# Designing a minibinder against ribosome hibernation promoting factor

The target is ribosome hibernation promoting factor from Acidobacteriota, or possibly one domain of it.

Target sequence: MNIDYVARNYPLDDQIRTYTSDKLQKIAKFLEDPVEIRVTLEHEKHRYIADLHVAHRFGVIKANEENDDMYDAINLAVDKTEKQARRSRKKFRDKRRKADRNNGSQWPVEVLERASIGAGGSPRIVKKSVLSIKPMSIDEAALQLEDSKNDFVVFRDAASDQVSVLYKRRDQNYGLISPE

Starting binder, the first template: SDEREEIRAGSREQLVQILTSILRALGMDEDTIRATISEIMEQFEGSTNFIIVIDENGVFIRRDN

Co-folded model of the target and the binder:
């Protein structure tokens, strides 16, 4: 977990850094690494503003709170961040559990009748099956391409858990197509 | 579950239709599907026969000219 502090019209000292860091450590357990946190503390007239930007594997959490005391503003922002982190963790676990139960590491495959392709209307399905596709790293996917005559591989990226495409470019480098 | 499927496409239209169906079933979003198809069709310019292999590692595509 990496925490970056920015101050606007407010003196950052070790006390407030330690206080804020300790509170953020308690919610880090609800987040998937890598976790990047930016804390912006601002004093404006009679109010203090605490802004938390938490980027983690499955999304971004933003909390902006203000109070007439900086520690109270931080507490409010951390509480809001924790609530969102708990919801994000639950959502991720529910998606994983459903995938494991229904379609886990398995991919549905439909075999289409050749004569129905391009004949107008919907293609006719003649076979349905399920294939188990295991996650691979980009390095492993590259080895699969080098070991075969294939030009493209569609794989489940072990790092992102997203379906990506690796291919050999005409300039001898690899191309990677990933969801944003 | 450790099955291997080999699919032959005898036209560029067949390749697009089959790949689009497979990529959707794998949960790929429409923008990524379009980018993938576009790149494949560009690299396979001039080819009319293709092989799609699906196994435990993923979906592999090549020309079969």

All structures and binding outcomes here are a model's in silico predictions rather than measurements.

## The first strand and the second helix

Arg8, on the binder's first strand, has no consistent contact with the target. What does Arg8 to Tyr do?

Predicted binding is reduced, and the template stays. Tyr8 finds no lasting partner either, although new contacts appear elsewhere, such as binder Ile22 against target Trp107. The contacts do not explain the decline.

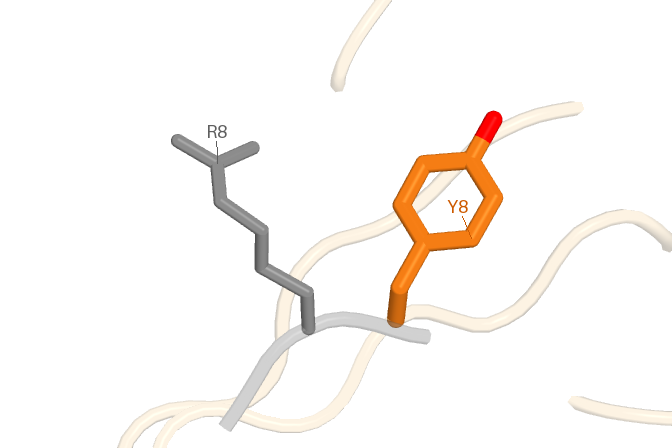
Arg8 to Tyr, with the old side chain gray and the new one orange; target residues, blue in close-ups, are too distant to appear here. Here and below, any dashes link polar atoms that lie close in one sampled model; the text follows the consensus of the predictions, so the two can differ.

Thr36, on the binder's second helix, rests against target Val165. How does Thr36 to Val fare?

It ranks better and becomes the template. Val36 keeps the contact with Val165 and adds target Ile177. Valine resembles threonine with a methyl in place of the hydroxyl, which probably suits these nonpolar neighbors. Elsewhere, binder Gln14 and Ile18 engage target Ile117, and binder Glu56 forms a salt bridge with target Lys134.

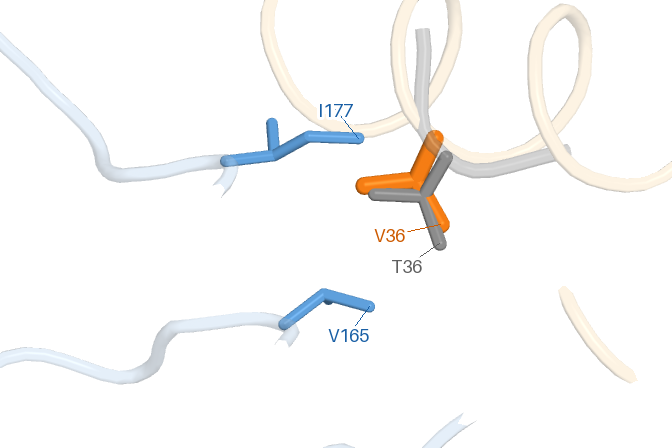
Thr36 to Val, beside target Val165 and Ile177.

Binder Arg8 still lacks a regular partner on the target. What does Arg8 to Tyr do with Val36 in place?

The predicted effect is strongly negative. Tyr8 again makes no lasting contact, and binder Gln14 and Ile18 let go of target Ile117. That distant loss may contribute, though its cause is unclear.

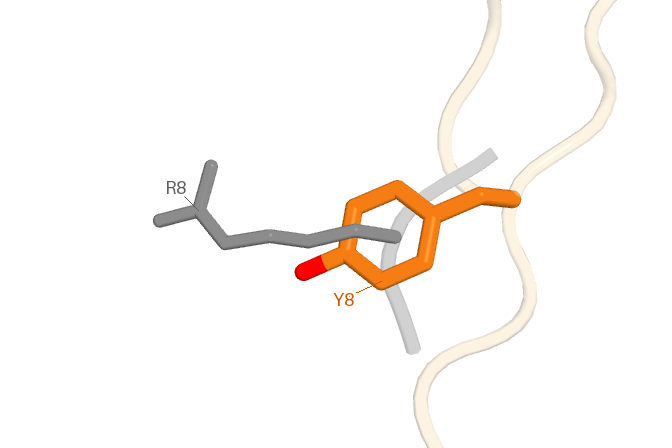
Arg8 to Tyr on the Val36 template, with no target residue near enough to draw.

Glu39, on the binder's second helix, lies against target Phe152, Tyr167 and Ile177. What follows from Glu39 to Leu?

The design ranks far worse. Leu39 meets the same residues, while binder Gln14 and Ile18 lose target Ile117. Glutamate's methylene groups may already supply the packing needed here, with its charged tip free to meet water or polar groups. Nonpolar neighbors do not always call for a nonpolar residue.

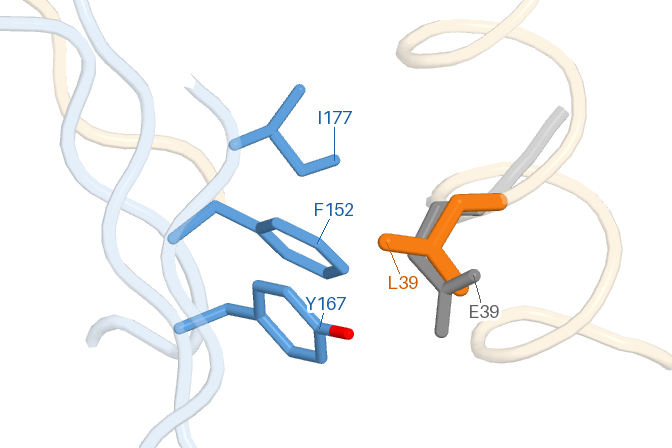
Glu39 to Leu, with target Phe152, Tyr167 and Ile177.

Binder Val36 sits against target Val165 and Ile177. What is the effect of Val36 to Arg?

It is predicted to destabilize the complex severely. The binder can no longer be placed reliably, so there are no new contacts to read. A long, charged side chain is probably hard to accommodate on a nonpolar patch that accepts compact threonine and favors valine.

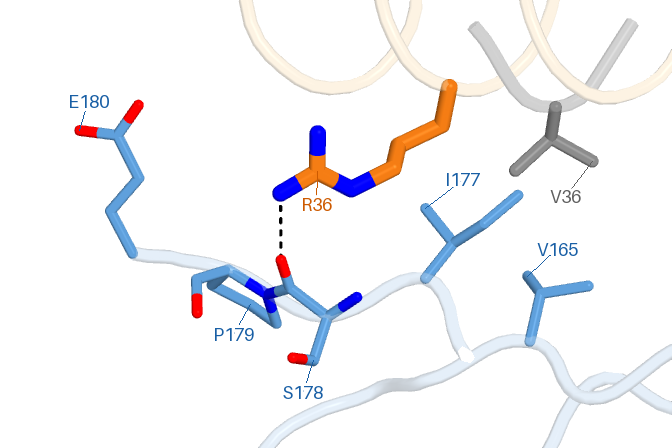
Val36 to Arg, with target Val165, Ile177, Ser178, Pro179 and Glu180.

## The third strand and the first helix

Phe60, on the binder's third strand, contacts target Gln144, Asn150 and Val153. How does Phe60 to Asp compare with the template?

Predicted binding is greatly reduced, and the modelled arrangement is too uncertain to interpret. Aspartate likely gives up the ring's broad packing surface. It also puts a charge between binder Val59 and Ile61, which might disturb their backbone hydrogen bonds to a target strand.

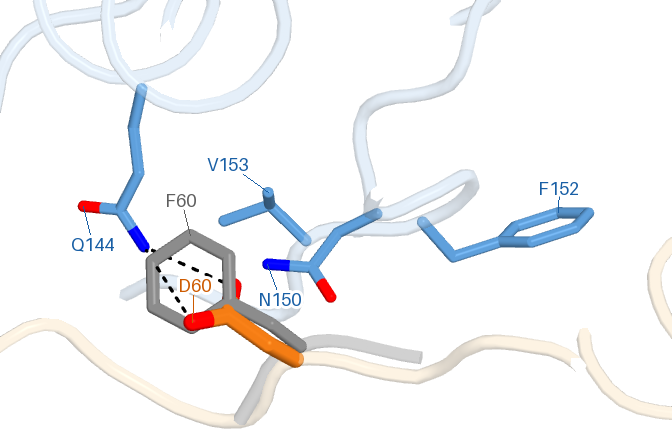
Phe60 to Asp, among target Gln144, Asn150, Phe152 and Val153.

Gln14, on the binder's first helix, touches target loop residue Ile117 and hydrogen-bonds to its backbone. What happens with Gln14 to Tyr?

The mutation underperforms in silico. Tyr14 has no settled contact, and binder Ile18 also parts from Ile117. The bulky ring probably cannot reproduce the hydrogen-bonding geometry of glutamine's flexible amide.

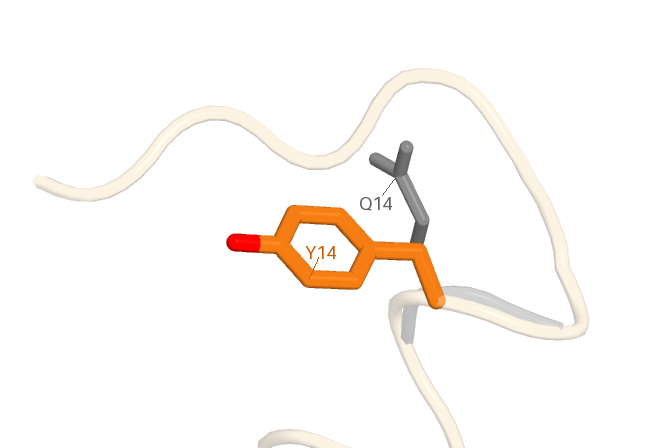
Gln14 to Tyr, with the old binder overlaid on the new pose and no target residue in drawing range.

Leu26, further along that binder helix, leans on target Trp107. What does Leu26 to Ile bring?

The predicted effect is negative. Ile26 still meets Trp107, but binder Gln14 and Gln43 lose their hydrogen bonds to the target backbone. Isoleucine branches closer to the main chain than leucine, which may shift how the helix sits.

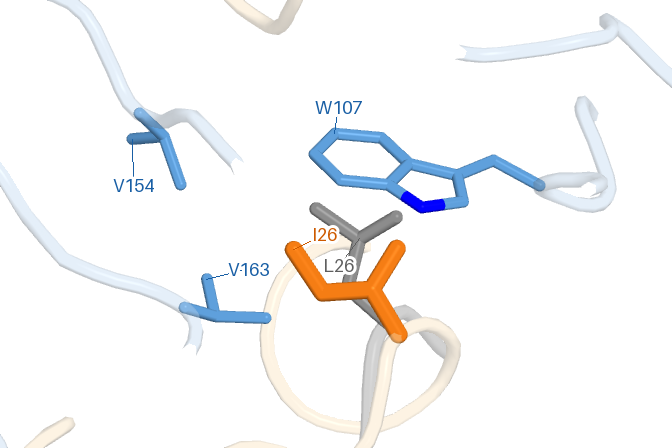
Leu26 to Ile, near target Trp107, Val154 and Val163.

Ser21, also on the binder's first helix, only grazes target Glu110. Where does Ser21 to Met rank?

It ranks far worse than the template. Met21 secures no contact of its own. Binder Ile22 and Ile54 reach target Trp107, but Gln14 and Ile18 come away from target Ile117. The longer side chain may displace the helix without finding a pocket to fill.

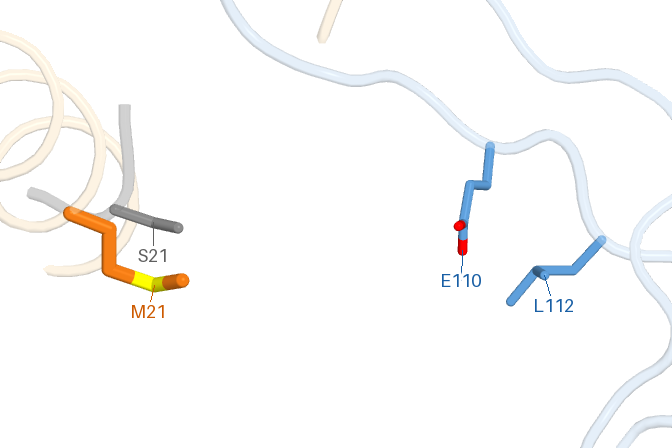
Ser21 to Met, with target Glu110 and Leu112.

Arg63, on the binder's third strand, makes marginal contact with target Asp151. What comes of Arg63 to Lys?

Predicted binding is essentially unchanged, and the template keeps arginine. Lys63 brushes Asp151 just as lightly. Both side chains are long and positive, so they probably serve equally well near this acidic residue.

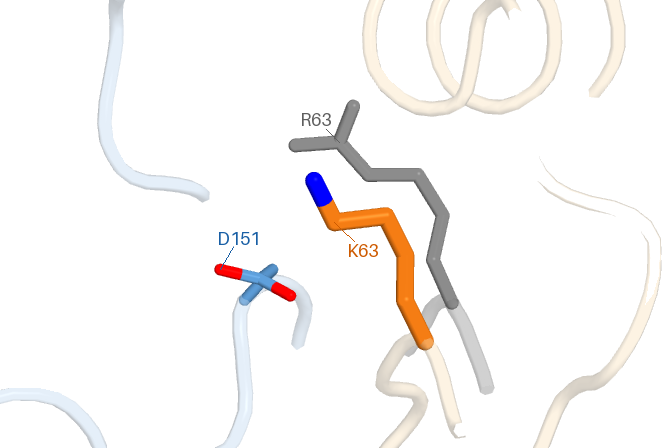
Arg63 to Lys, next to target Asp151.

Ala25, on the binder's first helix, just reaches target Pro108. How does the complex respond to Ala25 to Trp?

The mutation is predicted to destabilize it strongly. Trp25 presses against target Pro108 and Lys128, while binder Ile18 loses target Ile117. Fitting so large a ring may cost more in the helix's placement than the added contact returns.

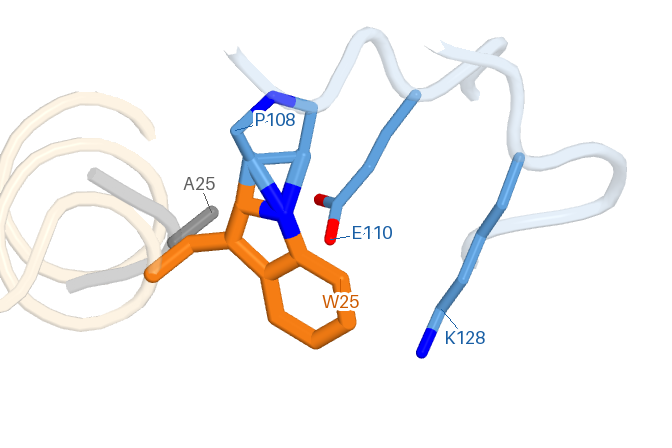
Ala25 to Trp, with target Pro108, Glu110 and Lys128.

The template's Gln14 still contacts target Ile117 and bonds to its backbone. What is the result of Gln14 to Glu?

The predicted effect is about neutral, and the mutation is not carried forward. Glu14 instead lies against target Arg114 and forms a salt bridge with it, while binder Gln17 replaces Ile18 against Ile117. The new charge pair plausibly offsets the lost hydrogen bond.

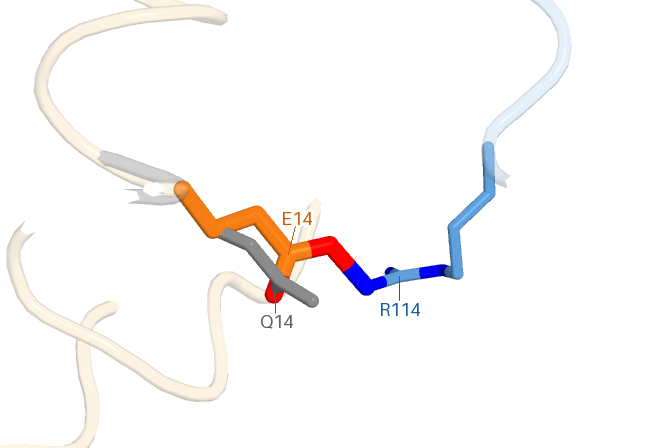
Gln14 to Glu beside target Arg114, with the old binder overlaid on the new pose.

Starting from that same pairing of binder Gln14 with target Ile117, what does Gln14 to Leu do?

Predicted binding is sharply reduced. Leu14 holds no persistent contact, and binder Ile18 loses Ile117 too. Together, the rounds at this position suggest a need for a flexible side chain with a polar tip, which glutamine and glutamate offer and leucine and tyrosine do not.

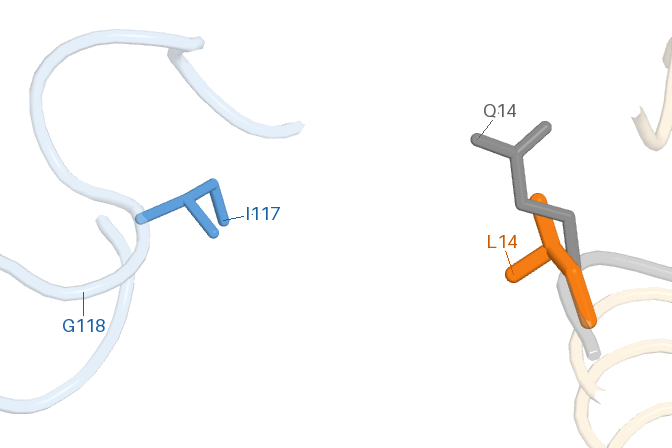
Gln14 to Leu, with target Ile117 and Gly118.

## The start of the second helix and the amino-terminal strand

Thr32, early in the binder's second helix, touches target Pro179. How does Thr32 to Phe fare?

It outperforms the template in silico and is carried forward with Val36. Phe32 spreads across target Val165, Ile177, Ser178 and Pro179, probably extending the hydrophobic cluster around binder Val36. Binder Met28 also reaches Pro179. Further along, binder Gln43 moves its hydrogen bond from the backbone of target Lys168 to that of Arg170, and binder Glu39 leaves target Phe152.

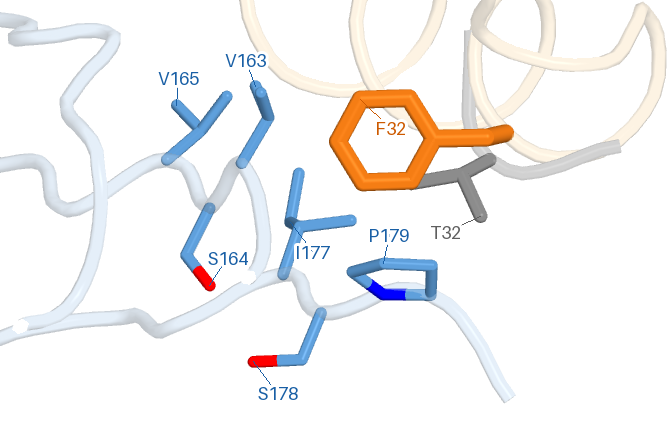
Thr32 to Phe, with target Val163, Ser164, Val165, Ile177, Ser178 and Pro179.

In this template, Glu5 on the binder's first strand skims target Val109 and Val111. What is the effect of Glu5 to Ile?

The design ranks worse, so Glu5 stays. Ile5 settles against Val109, but the binder's first helix loses packing: Gln14 with target Ile117, Gln17 with target Pro123, and Ile18 with target Leu112. Those losses likely outweigh the local gain.

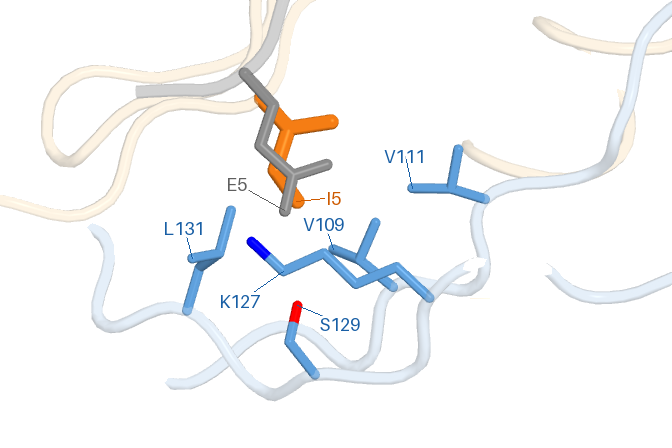
Glu5 to Ile, with target Val109, Val111, Lys127, Ser129 and Leu131.

## The whole interface

The best design combines Thr36 to Val with Thr32 to Phe. It ranks far better than the starting binder, and its interface is predicted with confidence.

Final binder: SDEREEIRAGSREQLVQILTSILRALGMDEDFIRAVISEIMEQFEGSTNFIIVIDENGVFIRRDN

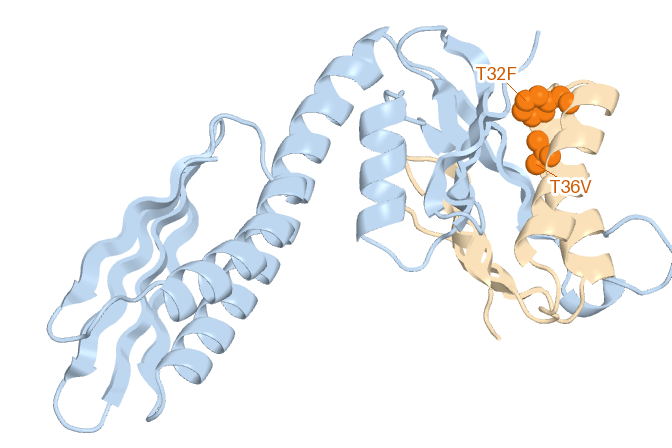
The final complex, with the target pale blue, the binder pale orange, and binder Phe32 and Val36 as orange spheres.

The predictions favor hydrophobic cover for the target patch formed by Val165, Ile177 and Pro179, using an aromatic ring at binder position 32 and a compact nonpolar side chain at 36. Beside that patch they prefer glutamate to leucine at 39, where it hydrogen-bonds to target Tyr167 in the final model.

On the binder's third strand, Val59 and Ile61 pair with the target backbone, and phenylalanine is strongly favored over aspartate between them. Arginine and lysine serve alike at 63. Binder Ile40 and Phe44 cover target Phe152, although no round tests them.

On the binder's first helix, the predictions favor leucine at 26 against target Trp107, small residues at 21 and 25, and glutamine or glutamate at 14, facing target Ile117 or Arg114.

They disfavor arginine at 36, added bulk at 21 or 25, and nonpolar or aromatic replacements like those tried at 5, 8, 14 and 39. Many lower-ranked designs lose contact with the target's Ile117 loop, even when the mutation lies elsewhere, so a new contact is best judged by what happens across the whole interface.